The target is a bacterial protein containing a polymerase beta nucleotidyltransferase domain. The site is a stretch of helix and loop that presents glutamates beside an exposed tryptophan, and the binder is an antibody Fv.

Target: MVIADPHLDEIVRLLKGYEPERIILFGSRARGDADEYSDYDLIVIKRTERPFLERLRDMVPYLVAFGRTADILVYTPEEFEQMGEVGLGWMVRQEGVVLYERPQDGSAQVV

Starting design: VH: EVQLQESGPSLVKPSQTLSLTCSVTGDSITRRSWSWIRKFPGNKLEYMGYISDTGVTYYHPSLKSRISITRDTSKNQYYLQLNSVTTEDTATYYCARMGFDYWGQGTSVTVSS VL: DIVLTQSPATLSVTPGDSVSLSCRASQSVDDFLHWYQQKSHESPRLLIKYATRLISGIPSRFSGSGSGTDFTLSINSVETEDFGMYFCQQNEADPITFGGGTKLEIK

Predicted complex (target, then binder):
């Protein structure tokens, strides 16, 4: 599914400064049933040793810079794998839209 | 479009291993998770487990000691092995993409001596 | 395990009737409840995901409602091709489970 939303381009541009492995849109905007007041729900996959709560705090500057209502959750690749195919894991895997993915060779892709 | 096809024996003897193949076309098995589901006589569906896009497996707890799901990405196939079968394993076996939006035709397996 | 109880077990109707099929969960599954149709000698077909979202290509006479523990599949003006088994399925928690099914049959 391709989503044309300039605000998504903006938040992806901002979040690339965090050097994530992947950024995934989910929720109503990924499903296509959002309105202008709907939150932006994002999953950021990031290799990090920081505790979950500190990762949420690390997102605050990006949320402030974005200026719109958004929820950003940060998981490691291993944590995301462990979610499996139930609850949030099912939802993101079935209807999530990958907005950014780091190239396989370990280089960040600026595109 | 995405198509799944089960293949394997229709008759297995008790205590043997049931082995089934799911051949997938129209999608890569490394892009999604892929499951096995069976329907017993009497129309009861049982989710058996899946293999993830990265090759990690998840199994229904009642089957965990007997089930194995594997894949061969070069053939775009994934497999079910169910050990030590009994007559209670008689069912129609389906392969399905997780999300359960695409299913194979199903293959009928009878466990009988 | 989350148990999904479907009722009635069998529903006999004449084409043109409108019907409702119930699925009740033993604990909340939020909206992680999906509906399937299975006709004789066919594979299951996904009708509705997330309790209310009709799958593309499924006739609009099908609709779903509910959240939490009580869910309903409705068929407005049943057609002859609608007869068969209907299953609900939850994926709020492992293990993924299916309901026992409702058989929709011609009266």
């Amino acid at each position: 599914m391709v989503i044309a939303d300039p605000h998504l381009d903006e938040i992806v541009r901002l979040l690339k400064g965090y050097e994530p492995e992947r950024i995934i849109l989910f929720g109503s905007r990924a499903r296509g049933d959002a309105d202008e007041y709907s939150d932006y729900d994002l999953i950021v996959i990031k290799r990090t040793e920081r505790p979950f709560l500190e990762r949420l705090r690390d997102m605050v500057p990006y949320l402030v810079a974005f200026g719109r209502t958004a929820d950003i959750l940060v998981y490691t690749p291993e944590e995301f794998e462990q979610m499996g195919e139930v609850g949030l894991g099912w939802m993101v895997r079935q209807e999530g839209v990958v907005l950014y993915e780091r190239p396989q060779d370990g280089s960040a892709q600026v595109v | 479009e995405v198509q799944l096809q089960e293949s394997g024996p229709s008759l297995v003897k008790p205590s043997q291993t049931l082995s089934l193949t799911c051949s997938v076309t129209g999608d890569s098995i490394t892009r999604r998770s892929w499951s096995w589901i069976r329907k017993f006589p009497g129309n009861k569906l049982e989710y058996m487990g899946y293999i993830s896009d990265t090759g990690v497996t998840y199994y229904h707890p009642s089957l965990k000691s007997r089930i194995s799901i594997t894949r061969d990405t070069s053939k775009n196939q994934y497999y079910l092995q169910l050990n030590s079968v009994t007559t209670e394993d008689t069912a129609t076996y389906y392969c399905a993409r997780m999300g359960f939006d695409y299913w194979g035709q199903g293959t009928s397996v009878t466990v009988s001596s | 395990d989350i148990v999904l109880t479907q009722s009635p077990a069998t529903l006999s109707v004449t084409p043109g009737d409108s019907v409702s099929l119930s699925c009740r969960a033993s604990q909340s599954v939020d909206d992680f409840l999906h509906w399937y149709q299975q006709k004789s000698h066919e594979s299951p077909r996904l009708l509705i995901k997330y309790a209310t979202r009709l799958i593309s290509g499924i006739p609009s006479r099908f609709s779903g409602s509910g959240s939490g523990t009580d869910f309903t599949l409705s068929i407005n003006s049943v057609e002859t091709e609608d007869f068969g088994m209907y299953f609900c399925q939850q994926n709020e928690a492992d293990p993924i489970t299916f309901g026992g099914g409702t058989k929709l049959e011609i009266k």

Numbering runs sequentially along each chain. Antibody residues are marked heavy or light, and unmarked residues are the target's. All structures and effects on binding are computational predictions, not measurements.

The starting design is the first reference. Its heavy chain meets Glu81, Glu85 and Gln94, while both chains surround Trp90.

## Variant 1

Heavy T54N with light R53W decreases predicted affinity. In the reference, heavy Thr54 (CDR-H2) hydrogen-bonds to Glu81, and light Arg53 (CDR-L2) lies against Arg31 despite their shared charge. The variant cannot be placed reliably, so contacts do not explain the decline.

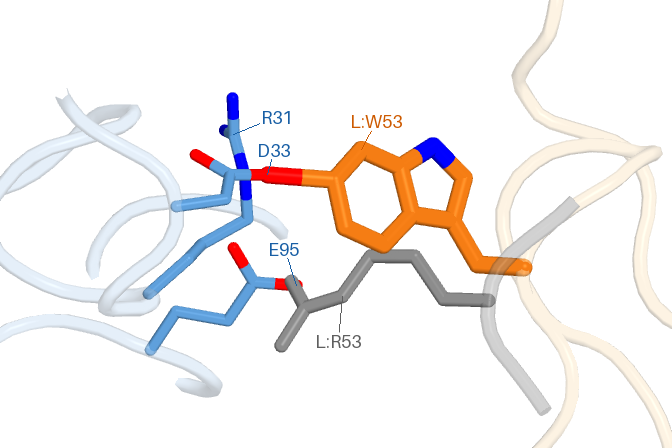
Light R53W near Arg31, Asp33 and Glu95, with the old side chain gray, the new one orange and target residues blue. In every panel, a dashed line is a polar contact in that particular model; only those that persist from model to model count as bonds in the text.

## Variant 2

Heavy S33A/F100V with light F32Y is predicted to impair binding severely. Heavy Ser33 (CDR-H1) loses the hydroxyl that bonds to Glu85, and heavy Phe100 (CDR-H3) loses the ring that meets Trp90. Light Phe32 (CDR-L1) gains a hydroxyl beside nonpolar Gly87 and Met91. Any of these could matter, but no dependable pose emerges.

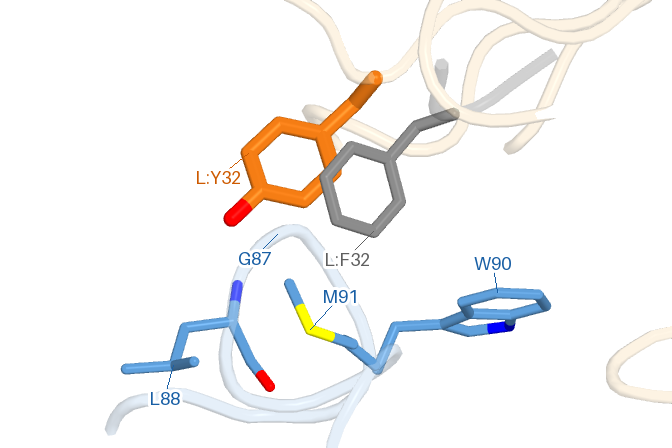
Light F32Y with Gly87, Leu88, Trp90 and Met91.

## Variant 3

Predicted affinity increases with heavy R32K/G99V and light Y50T, which become part of the reference. Heavy Val99 (CDR-H3) rests against Trp90, which glycine only grazed. Heavy Lys32 (CDR-H1) gives up the hydrogen bond to Gln94, and light Thr50 (CDR-L2) touches Trp90 without tyrosine's hydrogen bond.

Light Phe32 now reaches Trp90 and light Asn91 bonds to the Glu85 backbone, while heavy Met98, heavy Phe100 and light Ile96 leave Trp90. The gain may reflect this overall reseating.

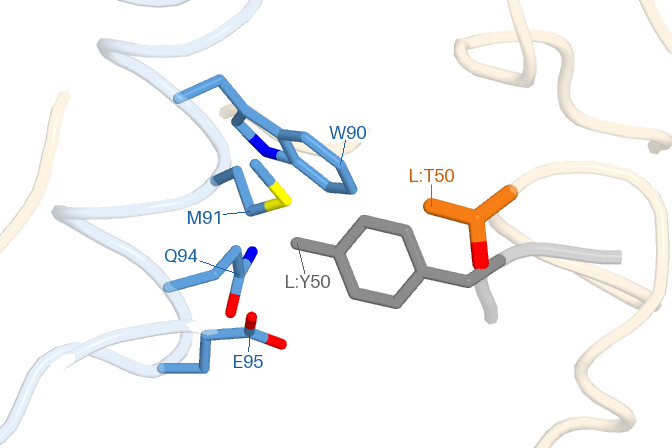
Light Y50T with Trp90, Met91, Gln94 and Glu95.

## Variant 4

Light T50Y/D94Y sharply decreases predicted affinity. Large rings replace light Thr50, against Trp90, and light Asp94 (CDR-L3), which skims Val86. Crowding is possible, but the pose is too uncertain to tell.

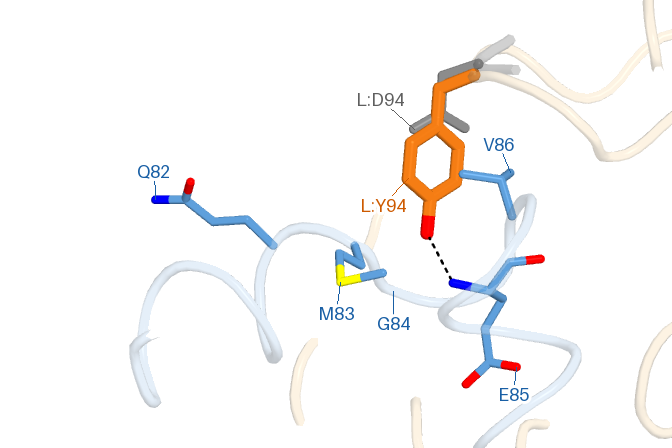
Light D94Y beside the target segment from Gln82 to Val86.

## Variant 5

Heavy K32T/V99K with light T50Y is predicted to impair binding. Heavy Thr32 bonds to Gln94, and heavy Lys99 trades the Trp90 contact for a bond to the Gln94 backbone. Light Tyr50 spans Trp90, Met91 and Glu95, and light Lys49 pairs with Glu95.

However, heavy Tyr50 loses its hydrogen bond to the Glu85 backbone and heavy Thr54 its bond to Glu81. Gains along the helix may come at the expense of this end of the site.

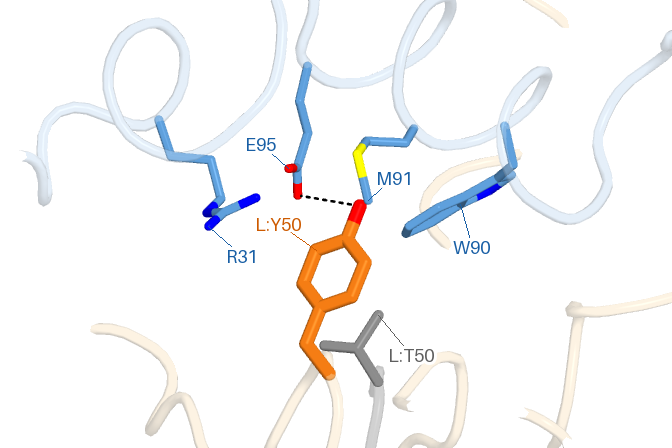
Light T50Y with Arg31, Trp90, Met91 and Glu95.

## Variant 6

With heavy Y50P and light F32G/I96L, predicted affinity falls steeply and no reliable pose is found. Heavy Tyr50 (CDR-H2) had held Glu85, light Phe32 had covered Gly87, Trp90 and Met91, and light Ile96 (CDR-L3) had met Val86. Removing two rings probably strips away much packing, and proline may distort the strand.

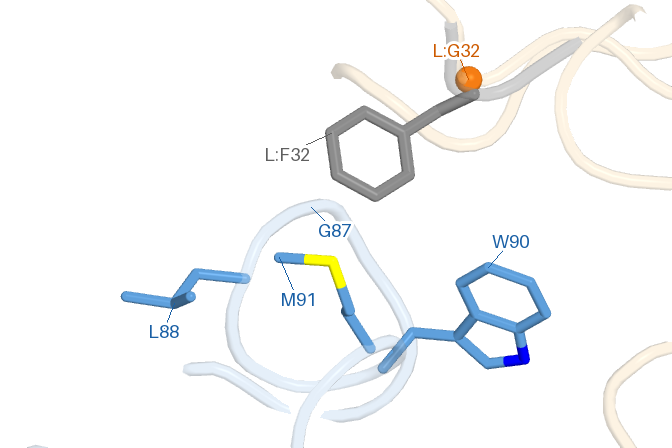
Light F32G, laid onto the reference pose, with Gly87, Leu88, Trp90 and Met91.

## Variant 7

Heavy Y50E/V56D/V99P is predicted to impair binding greatly. It puts acids at heavy Tyr50 and heavy Val56 (CDR-H2), which contacted Glu85 and Glu81, and proline in CDR-H3 beside Trp90. Charge repulsion or loop strain is plausible, though there is no trustworthy pose to check.

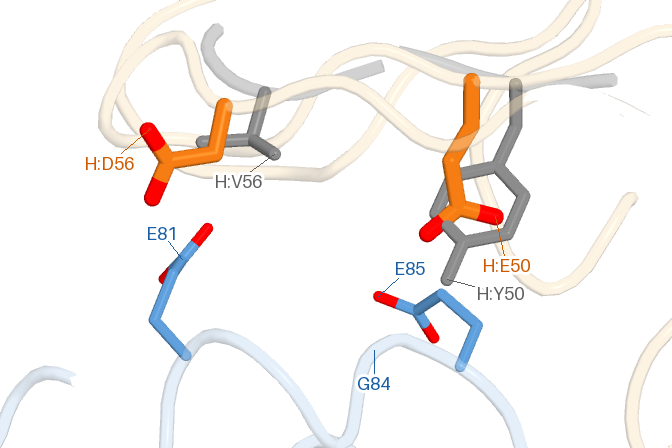
Heavy Y50E/V56D near Glu81, Gly84 and Glu85.

## Variant 8

Predicted affinity decreases for heavy S33Y/Y58R with light E92L. Heavy Tyr33 touches Gly84, Glu85 and Arg93 but lacks serine's hydrogen bond to Glu85, and heavy Tyr50 loses its bond to that residue's backbone. Heavy Arg58 (CDR-H2) bonds to the Gln82 backbone, replacing tyrosine's Glu81 backbone bond and Gly84 contact. Light Leu92 (CDR-L3) stays as peripheral as the glutamate was. Poorer bonding around Glu85 may contribute.

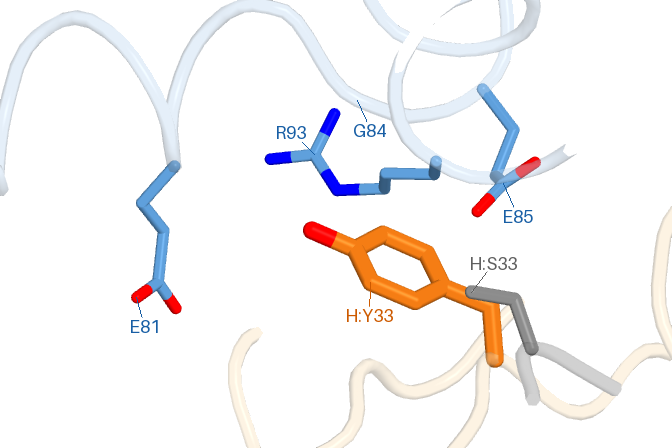
Heavy S33Y with Glu81, Gly84, Glu85 and Arg93.

## Variant 9

Heavy T54S with light N91R causes a large decrease in predicted affinity. Light Arg91 (CDR-L3) keeps asparagine's contacts with Glu85, Gly87 and Trp90 and adds a salt bridge to Glu85. Yet heavy Ser54, heavy Val56 and heavy Tyr58 lose their hold on Glu81, and heavy Val99 leaves Trp90. The longer side chain may push its neighbours off the target.

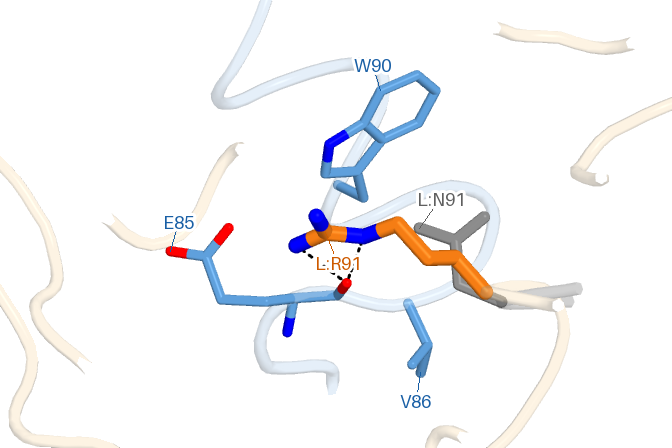
Light N91R with Glu85, Val86 and Trp90.

## Variant 10

Light K49R/A93V leaves predicted affinity about the same, so the reference stays. Light Arg49, in the framework, reaches Trp90 where lysine only brushed Gln94, with no evident benefit. Light Val93 (CDR-L3), like alanine, hardly meets Val86.

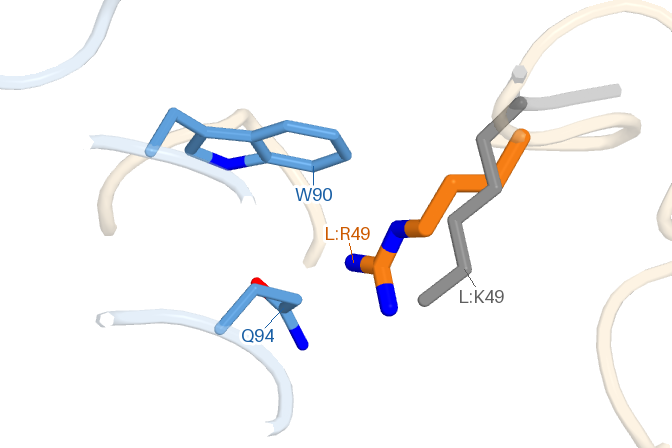
Light K49R with Trp90 and Gln94.

## Variant 11

Heavy T54S/V99G makes little difference to predicted binding and is not kept. Heavy Ser54 preserves the Glu81 hydrogen bond, which points to light N91R as the likelier problem in variant 9. Heavy Gly99 gives up packing against Trp90 and light Ile96 leaves Val86, perhaps offset by a new bond from the heavy Met98 backbone to Gln94.

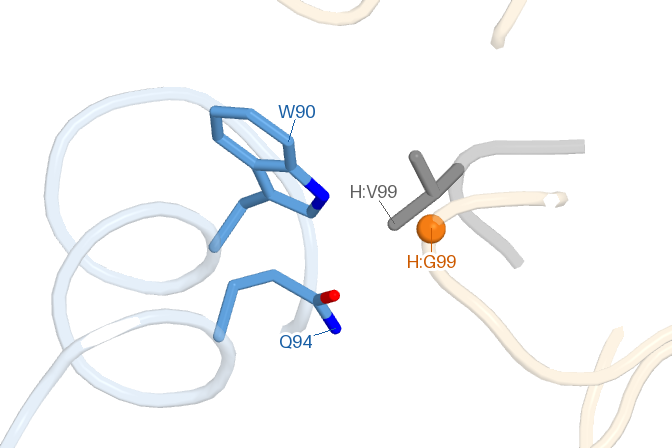
Heavy V99G with Trp90 and Gln94.

## Variant 12

Predicted affinity is essentially unchanged by heavy S33G/Y50E/Y58F, and the reference stands. Heavy Gly33 and heavy Glu50 both forfeit hydrogen bonds to Glu85, though the latter still touches it. Heavy Phe58 lies against Gln82 and Gly84 without bonding to Glu81, and heavy Asp53 no longer sits near that like charge.

These hydrogen bonds therefore seem dispensable in some settings, and heavy Y50E alone is unlikely to explain variant 7.

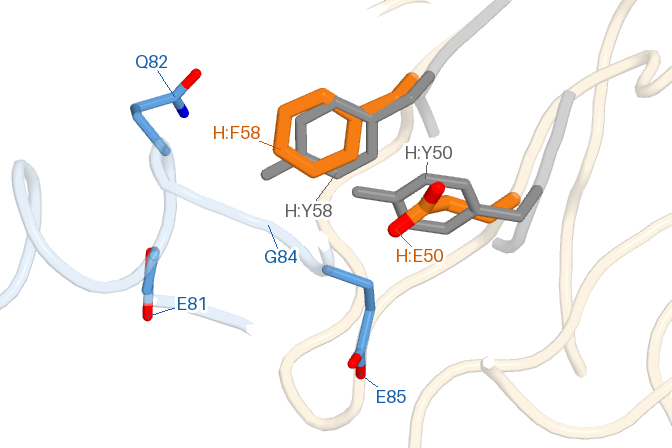
Heavy Y50E/Y58F with Glu81, Gln82, Gly84 and Glu85.

## Variant 13

Heavy K32T/V99K with light D94Y is predicted to improve binding and gives a new reference. Light Tyr94 lies against Val86 and bonds to the Glu85 backbone, where aspartate made little contact. Heavy Lys99 moves from Trp90 to Gln94, while heavy Thr32 makes no stable contact. Heavy Met98 and heavy Phe100 return to Trp90, and several CDR-H2 contacts with Glu81 lapse.

Variant 5 has the same heavy mutations, so the light chain makes the difference. Light Tyr94 may anchor the loop, although variant 4 shows that it does not guarantee a gain.

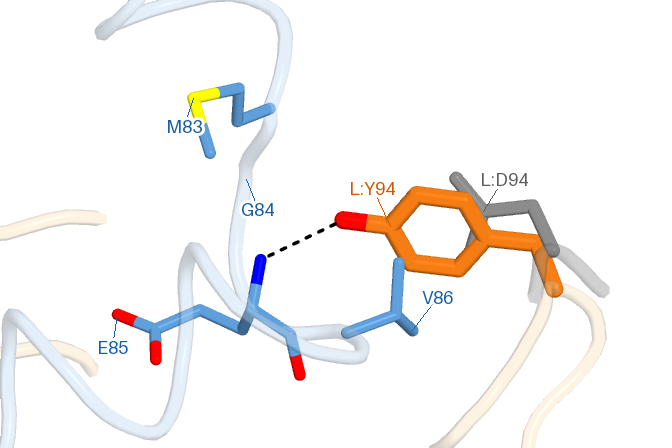
Light D94Y with Met83, Gly84, Glu85 and Val86.

## Variant 14

Light T50Y/E92L increases predicted affinity, and both mutations enter the reference. Light Tyr50 extends beyond threonine's Trp90 contact to Met91 and hydrogen-bonds to Glu95. Light Leu92 forms a backbone-to-backbone bond with Gly87 that glutamate lacked. Heavy Thr32 and heavy Met98 engage Gln94, light Lys49 replaces light Arg53 as the salt-bridge partner of Glu95, and heavy Phe100 leaves Trp90.

Both mutations appeared earlier in variants with lower predicted affinity, so their value seems to depend on the surrounding residues.

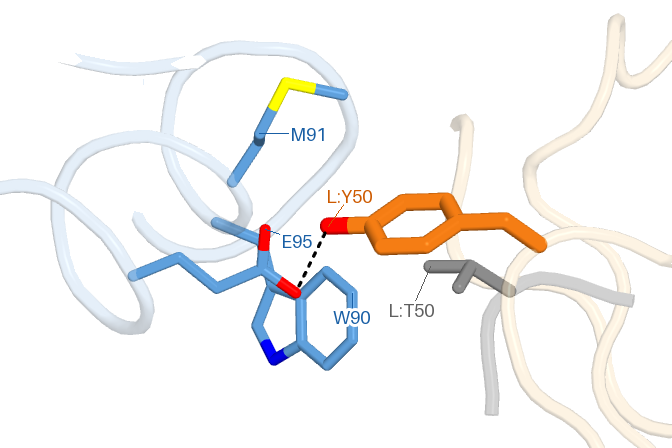
Light T50Y with Trp90, Met91 and Glu95.

## Variant 15

Heavy M98L with light R53S/L92I is predicted to impair binding markedly. Heavy Leu98 (CDR-H3) still touches Glu85, Trp90 and Gln94 but loses the backbone bond to Trp90. Light Ser53 abandons both the Asp33 salt bridge and the Arg31 contact, and light Ile92 loses the Gly87 bond. Branching may disturb the two loop backbones, but the effects cannot be separated.

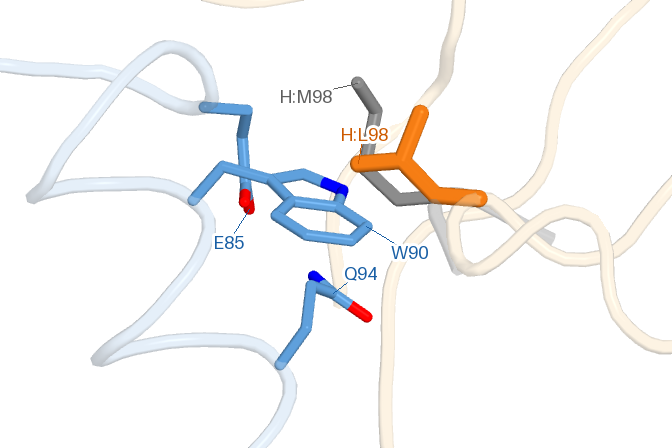
Heavy M98L with Glu85, Trp90 and Gln94.

## What the predictions favor

Variant 14 is the best design, with a confidently modelled interface and much higher predicted affinity than the start. Its net mutations are heavy R32T/G99K and light E92L/D94Y.

Final design: VH: EVQLQESGPSLVKPSQTLSLTCSVTGDSITRTSWSWIRKFPGNKLEYMGYISDTGVTYYHPSLKSRISITRDTSKNQYYLQLNSVTTEDTATYYCARMKFDYWGQGTSVTVSS VL: DIVLTQSPATLSVTPGDSVSLSCRASQSVDDFLHWYQQKSHESPRLLIKYATRLISGIPSRFSGSGSGTDFTLSINSVETEDFGMYFCQQNLAYPITFGGGTKLEIK

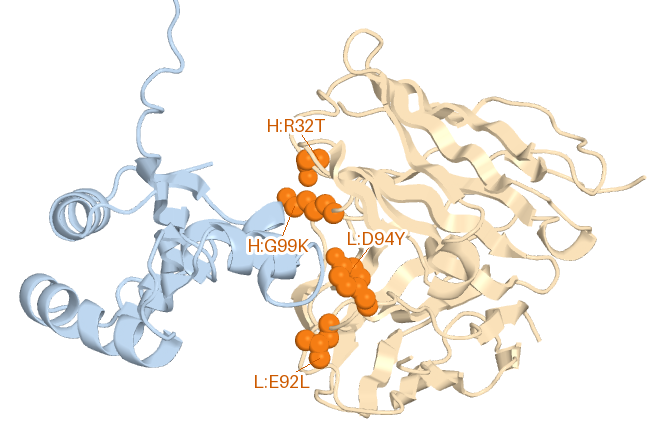
The final complex, with the target pale blue, the binder pale orange and side chains that differ from the start as orange spheres.

The predictions favor aromatic and nonpolar cover for Trp90 and Met91, supplied by light Phe32, light Tyr50 and heavy Met98, with light His34 alongside. The Glu85–Gly87 loop suits backbone hydrogen bonds from compact light Asn91, light Leu92 and light Tyr94, whose ring joins light Ile96 against Val86. Small heavy Ser33 and aromatic heavy Tyr50 flank Glu85.

At the edges, polar partners fit: heavy Thr32 and heavy Lys99 at Gln94, light Lys49 at Glu95, and light Arg53 at Asp33. Contacts with Glu81 appear optional.

The changes to avoid are bulk at light 91 or heavy 33, proline in the contacting heavy loops, and replacement of light Phe32 or light Arg53, though each was tested only alongside other mutations. An added salt bridge need not raise predicted affinity, and the tyrosines at light 50 and 94 are favored together only with the accompanying changes at heavy 32, heavy 99 and light 92.